User: A phenylalanine sits on a helix in the binding site of this target, a beta-lactamase-inhibitor-like PepSY-like domain-containing protein from Prevotellaceae.

Target: MKKIVLSIGLITLASYSFAQENRPFKGYYENEEYKVYLKFNFYDNNLTVPGQEIFGKLPGFLGDKLDGRKWLISDAKIINNKEADVSMINDVGSEDLKAKIQLLNDSTLRLKQVEGSVLKIARSGKWVRIPKILEFRPHK

Starting nanobody: QVQLQESGGGLVQAGGSLRLSCAVSGISVSSSALYWYRQAPGKQRELVAIILAIGRIAYADSAKGRFTISRDNTKNTVYLQMDNLKPEDTAVYYCNAKIDFGDYWGQGTQVTVSS

This is the structural model for those sequences.
Amino acid sequence: MKKIVLSIGLITLASYSFAQENRPFKGYYENEEYKVYLKFNFYDNNLTVPGQEIFGKLPGFLGDKLDGRKWLISDAKIINNKEADVSMINDVGSEDLKAKIQLLNDSTLRLKQVEGSVLKIARSGKWVRIPKILEFRPHK
Amino acid sequence: QVQLQESGGGLVQAGGSLRLSCAVSGISVSSSALYWYRQAPGKQRELVAIILAIGRIAYADSAKGRFTISRDNTKNTVYLQMDNLKPEDTAVYYCNAKIDFGDYWGQGTQVTVSS
């Protein structure tokens, strides 16, 4: 009769190295009214944009839950713990703008368009303008 | 009417070069994103290169270092210079233009690379 040898694997407690839990410009935020989202990491600049993979890794993007069009974050500069400056281009590169990302508190991100084109999203074959100031909440 | 017409395909030996052209009418190449795609028999169409309206360029990994996309705004034409061609580059090459909600395709040009 063969015996099953049960080897007891070593259960390693997850040692939490002291991660940088204060990396506020890495996140995933949504706006419910317009059904858009911001996904970004301004520390590693490591986002691959769905449908725009040919551009490689970028600081982030604005996506849409109802349409495949994207706005790419082509450049990001962290100003302080609450504010970053971004440059954005649309997915065909015909429009660009500068905006601020402002972290107002633990649950509110403000996107403020400051210069250039207006952010637009596609709805049923027409452009809908994103307000100059729009607030986002963390994705759950 | 928007029309895209590719030319410059053909048969070439491995290591050779070809220059594809995409003549565009009805829209401006300077206001459009211009793409080169290719499709080999039995495979899905794949993106090879893009030039955005503002002139930003990107390449698929299979094309980097060998292919060069460019455009001539006065001729309203987009090019794909293909160097150091390999048998695996054999495909029909398509030009594609996107502007606003328009998505326009050419009929394609055959590129065949013999070993």

How do they meet?

Model: Structures and binding effects here are all computed, with no assay behind them. Numbering is sequential along each chain, not by antibody convention.

That phenylalanine, target Phe55, touches binder Ile50, Leu52, Arg56 and Ala58 in CDR2. Binder Ala53 and Ile54 form backbone hydrogen bonds with target loop residues Val92 and Gly93. In CDR3, Asp100 and Phe101 meet target Trp127. This design is our first baseline.

User: What do Arg56Trp and Phe101Trp do?

Model: Together they are predicted to be harmful. Binder Trp56 extends beyond target Phe55 to Leu58, Leu72, Ser74 and Ile89, while binder Trp101 keeps phenylalanine's partners. These contacts don't explain the decline.

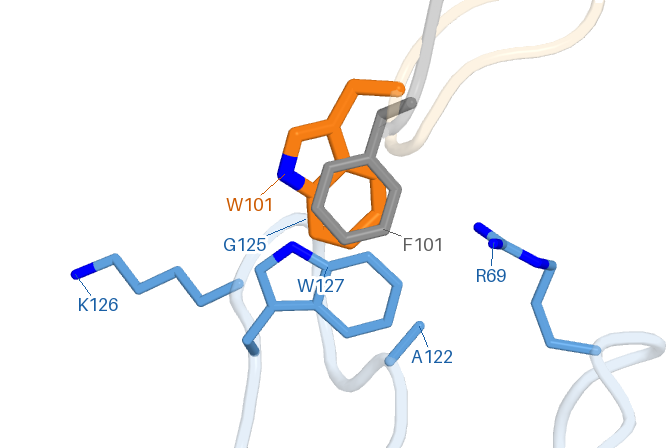
Phe101Trp near target Ala122 and Trp127, with the old side chain gray, the new orange and target residues blue. In every panel, a dashed line is a polar contact in that particular model; a bond that most other predictions lack is treated as absent in the text.

User: And Ala33Ile with Asp100Met?

Model: This candidate is predicted to be strongly deleterious. In the baseline, CDR1's Ala33 touches target Val92, and binder Asp100 hydrogen-bonds to target Trp127 and, through its backbone, Arg69. The candidate cannot be placed reliably, so crowding and lost polar bonding are only possibilities.

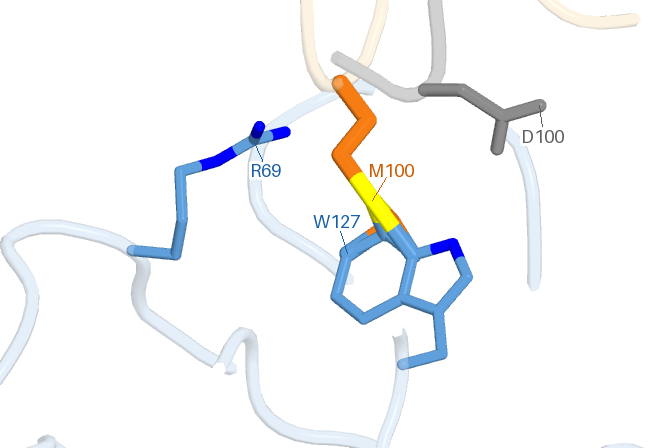
Asp100Met beside target Arg69 and Trp127.

User: What about Ile54Asn and Lys98Arg in the binder?

Model: The pair is predicted to be helpful and becomes the baseline. Asn54 keeps the backbone bond to target Gly93, and both it and binder Ala53 now rest against that glycine. Binder Arg98, like the lysine, only grazes target Val92. A closer loop fit may contribute, but neither substitution is isolated.

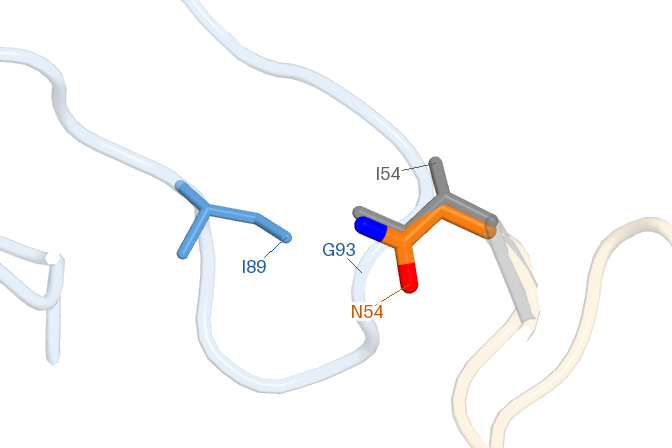
Binder Ile54Asn near target Ile89 and Gly93.

User: How do Ala33Val, Ile57Met and Phe101Trp fare?

Model: They are predicted to be very harmful. Before substitution, binder Ala33 meets target Val92, binder Ile57 skims target Phe55, and binder Phe101 lies against the target's Trp127 patch. Added bulk may fit poorly, though no dependable structure emerges to show it.

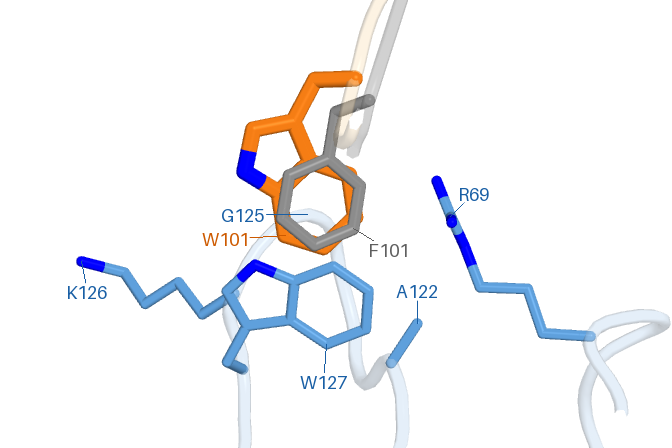
Phe101Trp with target Ala122, Gly125, Lys126 and Trp127.

User: Leu52Val with Asp100Asn?

Model: A strongly deleterious effect is predicted. The substitutions shorten a side chain touching target Phe55, Val92 and Gly93, and remove a negative charge near target Arg69. The resulting placement is uncertain, leaving the cause open.

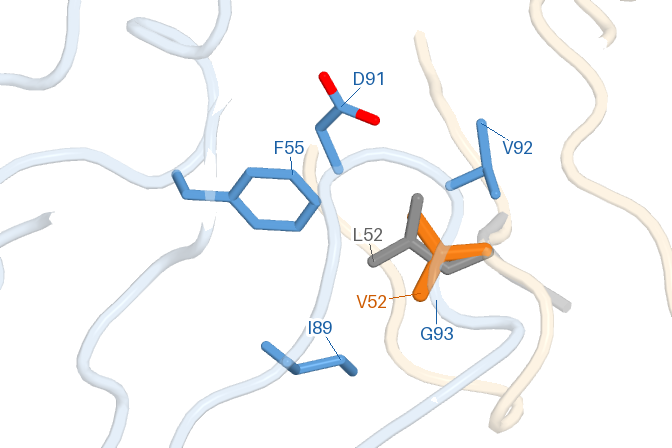
Leu52Val overlaid on the earlier pose, near target Phe55 and Val92.

User: What happens with Leu52Arg and Phe101Leu?

Model: This candidate is predicted to be very harmful. Binder Arg52 keeps leucine's contacts and adds hydrogen bonds to target Gln52 and the Asp91 backbone. Binder Leu101 keeps the ring's partners and takes over Asp100's backbone bond to target Arg69, while binder Ala53 loses its packing against target Gly93. Partly burying a charge, or losing an aromatic surface, may outweigh the new bonds.

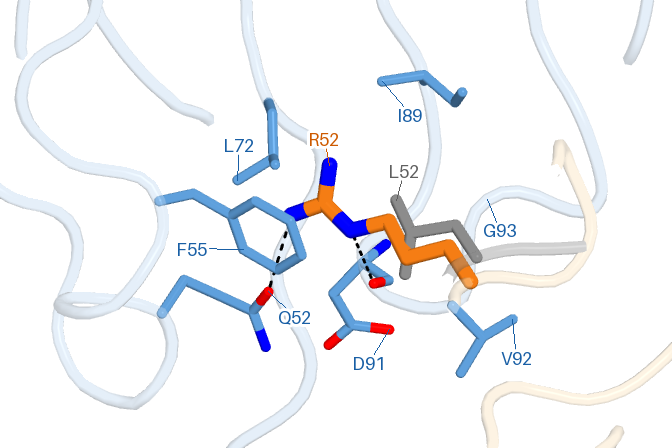
Leu52Arg among target Gln52, Phe55 and Asp91.

User: And Ile50Trp, Leu52Thr and Arg56Val?

Model: The combination is predicted to be highly deleterious. All three original residues touch target Phe55, and binder Ile50 also meets target Ile54. Reshaping them together may spoil the fit around this hydrophobic helix, but the new contacts are unresolved.

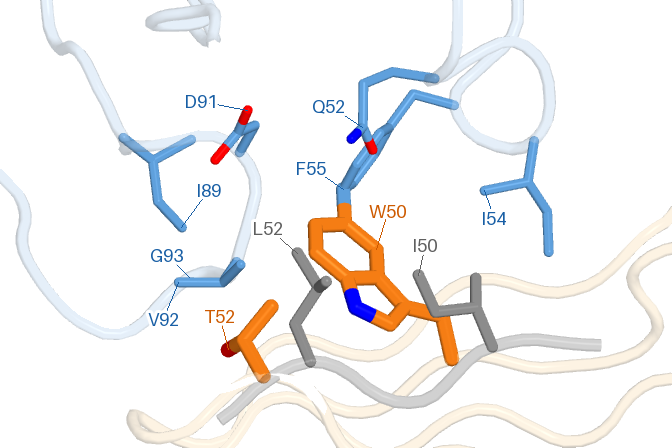
Leu52Thr and Ile50Trp near target Ile54 and Phe55.

User: What about Arg56Phe and Ala58Phe?

Model: They are predicted to be harmful. Binder position 56 loses its hold on target Phe55, while position 58 reaches only alanine's existing partners, target Ile54 and Phe55. The extra hydrophobic bulk finds nothing new to touch.

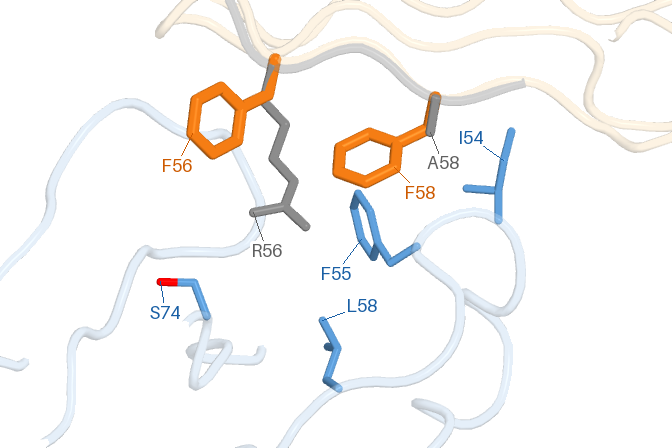
Ala58Phe and Arg56Phe with target Ile54 and Phe55.

User: Leu52Val with Arg56Trp?

Model: This pair is predicted to be neutral, so the baseline stays. Binder Val52 retains leucine's partners, and Trp56 adds target Ser74 and Ile89 to its Phe55 contact. That casts suspicion on Asp100Asn in the earlier valine candidate, although tryptophan could be compensating here.

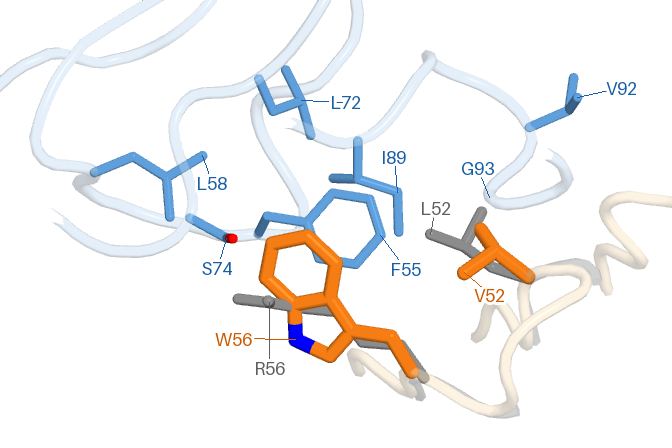
Leu52Val and Arg56Trp near target Phe55, Ser74 and Ile89.

User: How about Ala53Asn and Phe101Arg?

Model: They are predicted to be severely harmful. Binder Ala53 normally fits against the target loop from Val92 to Ser94, and binder Phe101 against target Ala122, Gly125, Lys126 and Trp127. Longer, polar replacements may suit these spots poorly, though the model settles on no trustworthy arrangement.

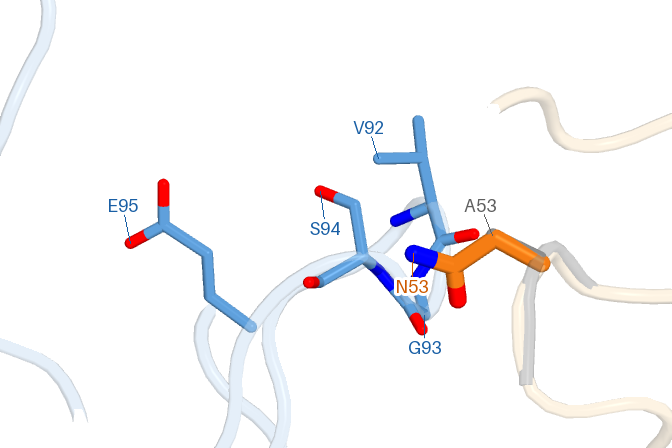
Ala53Asn overlaid on the earlier pose, beside target Val92, Gly93 and Ser94.

User: What do Asn54Pro, Arg56Gln and Arg98Phe do?

Model: The prediction is strongly deleterious. The original residues respectively bond to target Gly93, touch Phe55 and graze Val92. Proline restricts the backbone and lacks an amide hydrogen, so it might disturb the loop pairing, but the new geometry is too uncertain to tell.

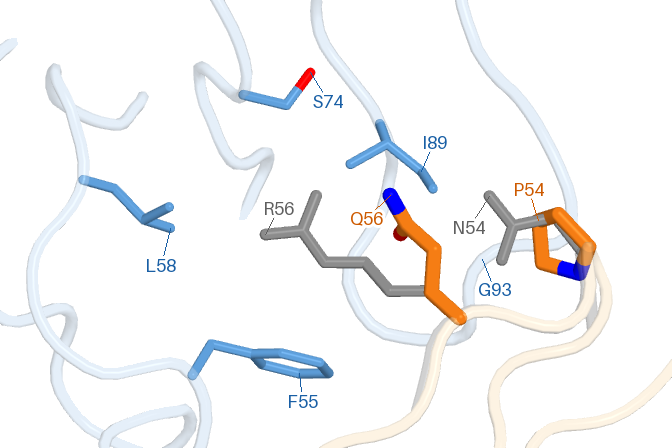
Asn54Pro and Arg56Gln overlaid on the earlier pose, near target Phe55 and Gly93.

User: And Leu52Phe, Ile99Ser and Asp100Asn?

Model: These are predicted to be very harmful. Binder Phe52 gains target Leu72, Ile89 and Asp91, while binder position 99 stays peripheral. Binder Asn100 bonds to target Arg69 but no longer to Trp127, and binder Phe101 loses target Ala122, Gly125 and Lys126. A loosened CDR3 may account for part of the cost.

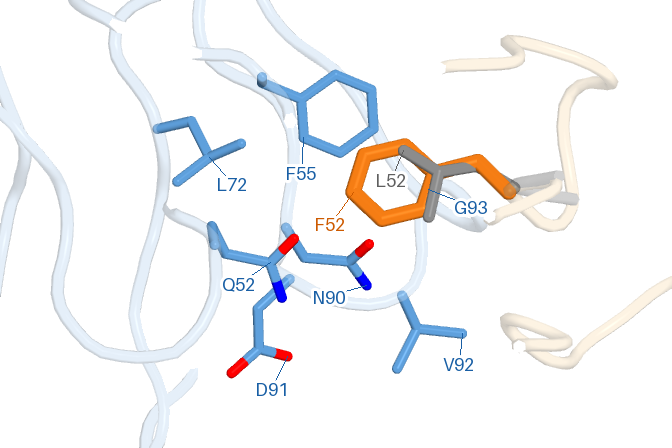
Leu52Phe among target Phe55, Leu72 and Asp91.

User: Ile50His with Leu52Phe?

Model: This too is predicted to be highly deleterious. Binder Phe52 makes the same gains, and His50 keeps isoleucine's contacts with target Ile54 and Phe55. Polar histidine may suit that hydrophobic surface badly, but the phenylalanine could also be responsible.

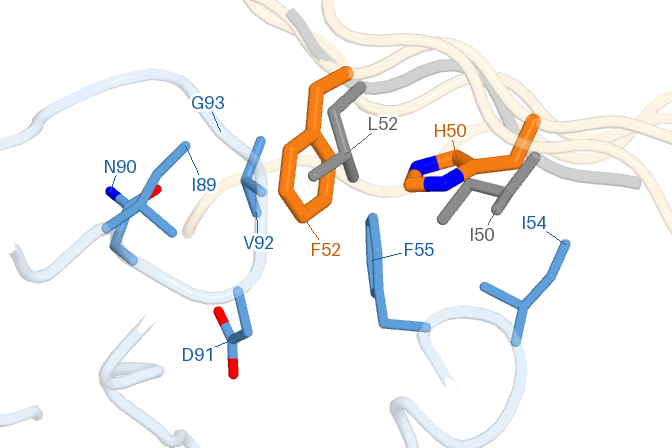
Leu52Phe and Ile50His near target Ile54, Phe55 and Val92.

User: How do Ala53Thr and Ile57Thr fare?

Model: They are predicted to be deleterious. Binder Thr53 still touches target Gly93 and Ser94 but loses the backbone bond to Val92, perhaps because its branched side chain shifts the loop. Binder position 57 loses its faint contact with target Phe55, while binder Phe101 gains target Arg69.

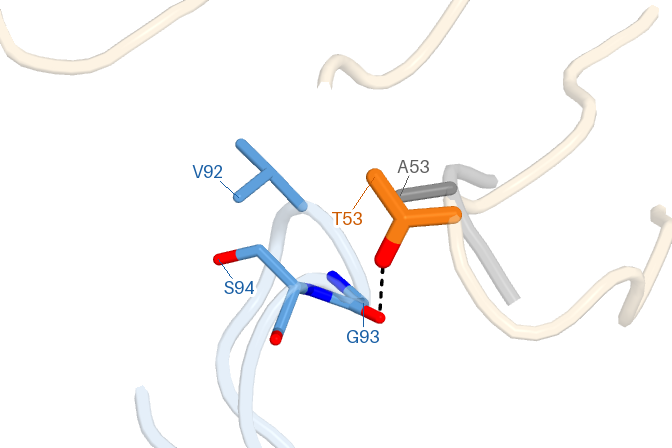
Ala53Thr beside target Val92, Gly93 and Ser94.

User: What about Ile57Ala and Ile99Glu?

Model: The pair is predicted to be beneficial and is carried into the baseline. Binder Ala57 gives up a glancing contact with target Phe55, and binder Glu99, like isoleucine, only brushes target Arg69 and Val92. Contacts don't explain the gain; less exposed hydrophobic surface or attraction to Arg69 might.

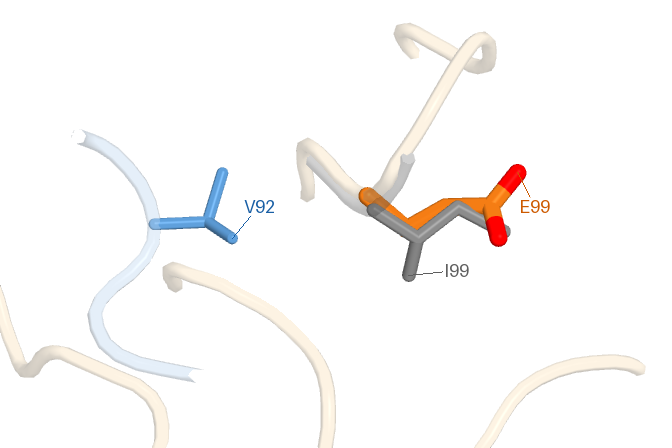
Ile99Glu near target Val92.

User: And Ala33Tyr, Asn54Ser and Arg98Asp?

Model: They are predicted to be strongly harmful. In the baseline, binder Ala33 and Arg98 lie by target Val92, and binder Asn54 bonds to target Gly93. Tyrosine might crowd that loop, or aspartate repel target Asp91, but there is no reliable complex to check.

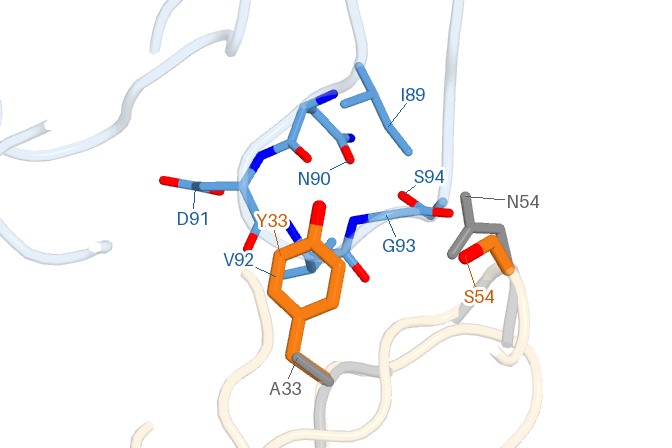
Ala33Tyr and Asn54Ser overlaid on the earlier pose, near target Asp91, Val92 and Gly93.

User: What happens with Ser32Ala, Leu52Tyr and Asp103Arg?

Model: This candidate is predicted to be helpful and becomes the baseline. Binder Tyr52 keeps leucine's partners, adds target Leu72, Ile89 and Asp91, and hydrogen-bonds to target Gln52. Binder position 32 still skims target Val92, and position 103 still makes no lasting contact. Binder Arg98 now presses against target Val92 and forms a salt bridge with Asp91, though close to the target's positive Arg69. Tyrosine plausibly helps by combining ring packing with an uncharged hydrogen-bonding group, but its share is not isolated.

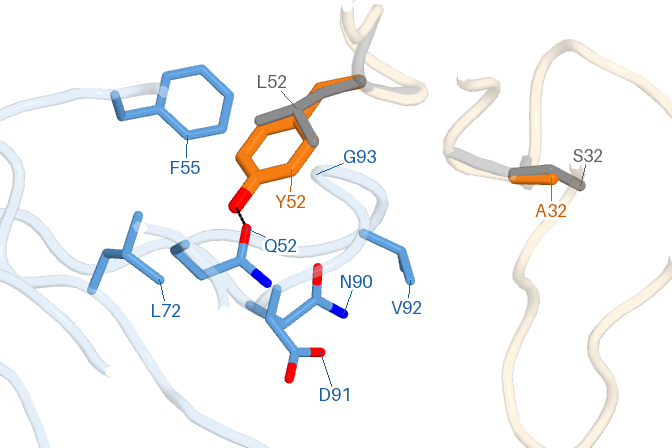
Leu52Tyr and Ser32Ala with target Gln52, Phe55, Asp91 and Val92.

User: Which design is best overall?

Model: The current baseline, which is predicted to bind far better than the start. It carries Ser32Ala, Leu52Tyr, Ile54Asn, Ile57Ala, Lys98Arg, Ile99Glu and Asp103Arg, and its interface is modelled with confidence.

Final sequence: QVQLQESGGGLVQAGGSLRLSCAVSGISVSSAALYWYRQAPGKQRELVAIIYANGRAAYADSAKGRFTISRDNTKNTVYLQMDNLKPEDTAVYYCNAREDFGRYWGQGTQVTVSS

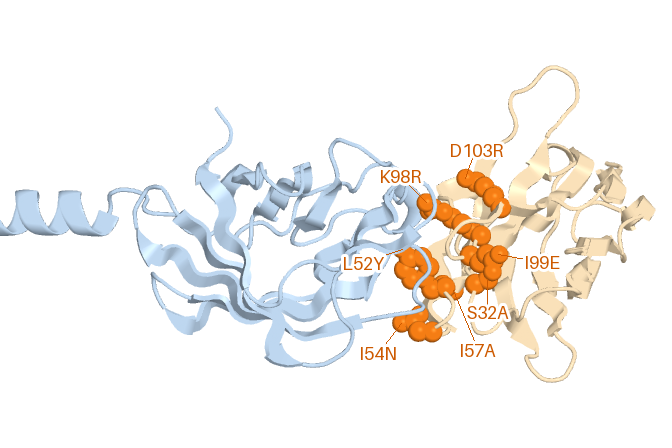
The final complex, with the target pale blue, the binder pale orange and side chains that differ from the start as orange spheres.

User: What does this target want from a binder?

Model: The predictions favor hydrophobic cover for target Ile54 and Phe55, supplied by binder Ile50, Ala58 and framework Leu47, with Arg56 alongside. At binder position 52, they favor a design with tyrosine, which spans the target's helix and loop and bonds to its Gln52.

Against target Val92 and Gly93, they favor small binder residues at 33 and 53, with backbone pairing through 53 and 54. In CDR3, the favored design offers positive Arg98 to target Asp91, and both hydrogen-bonding Asp100 and aromatic Phe101 to target Trp127.

They argue against enlarging binder Ala33, Ala53 or Ala58, or replacing Ile50, Asp100 or Phe101, although each warning rests on combined substitutions. Avoid adding bulk merely to gain contacts, since several candidates that reach new target residues are predicted to bind worse.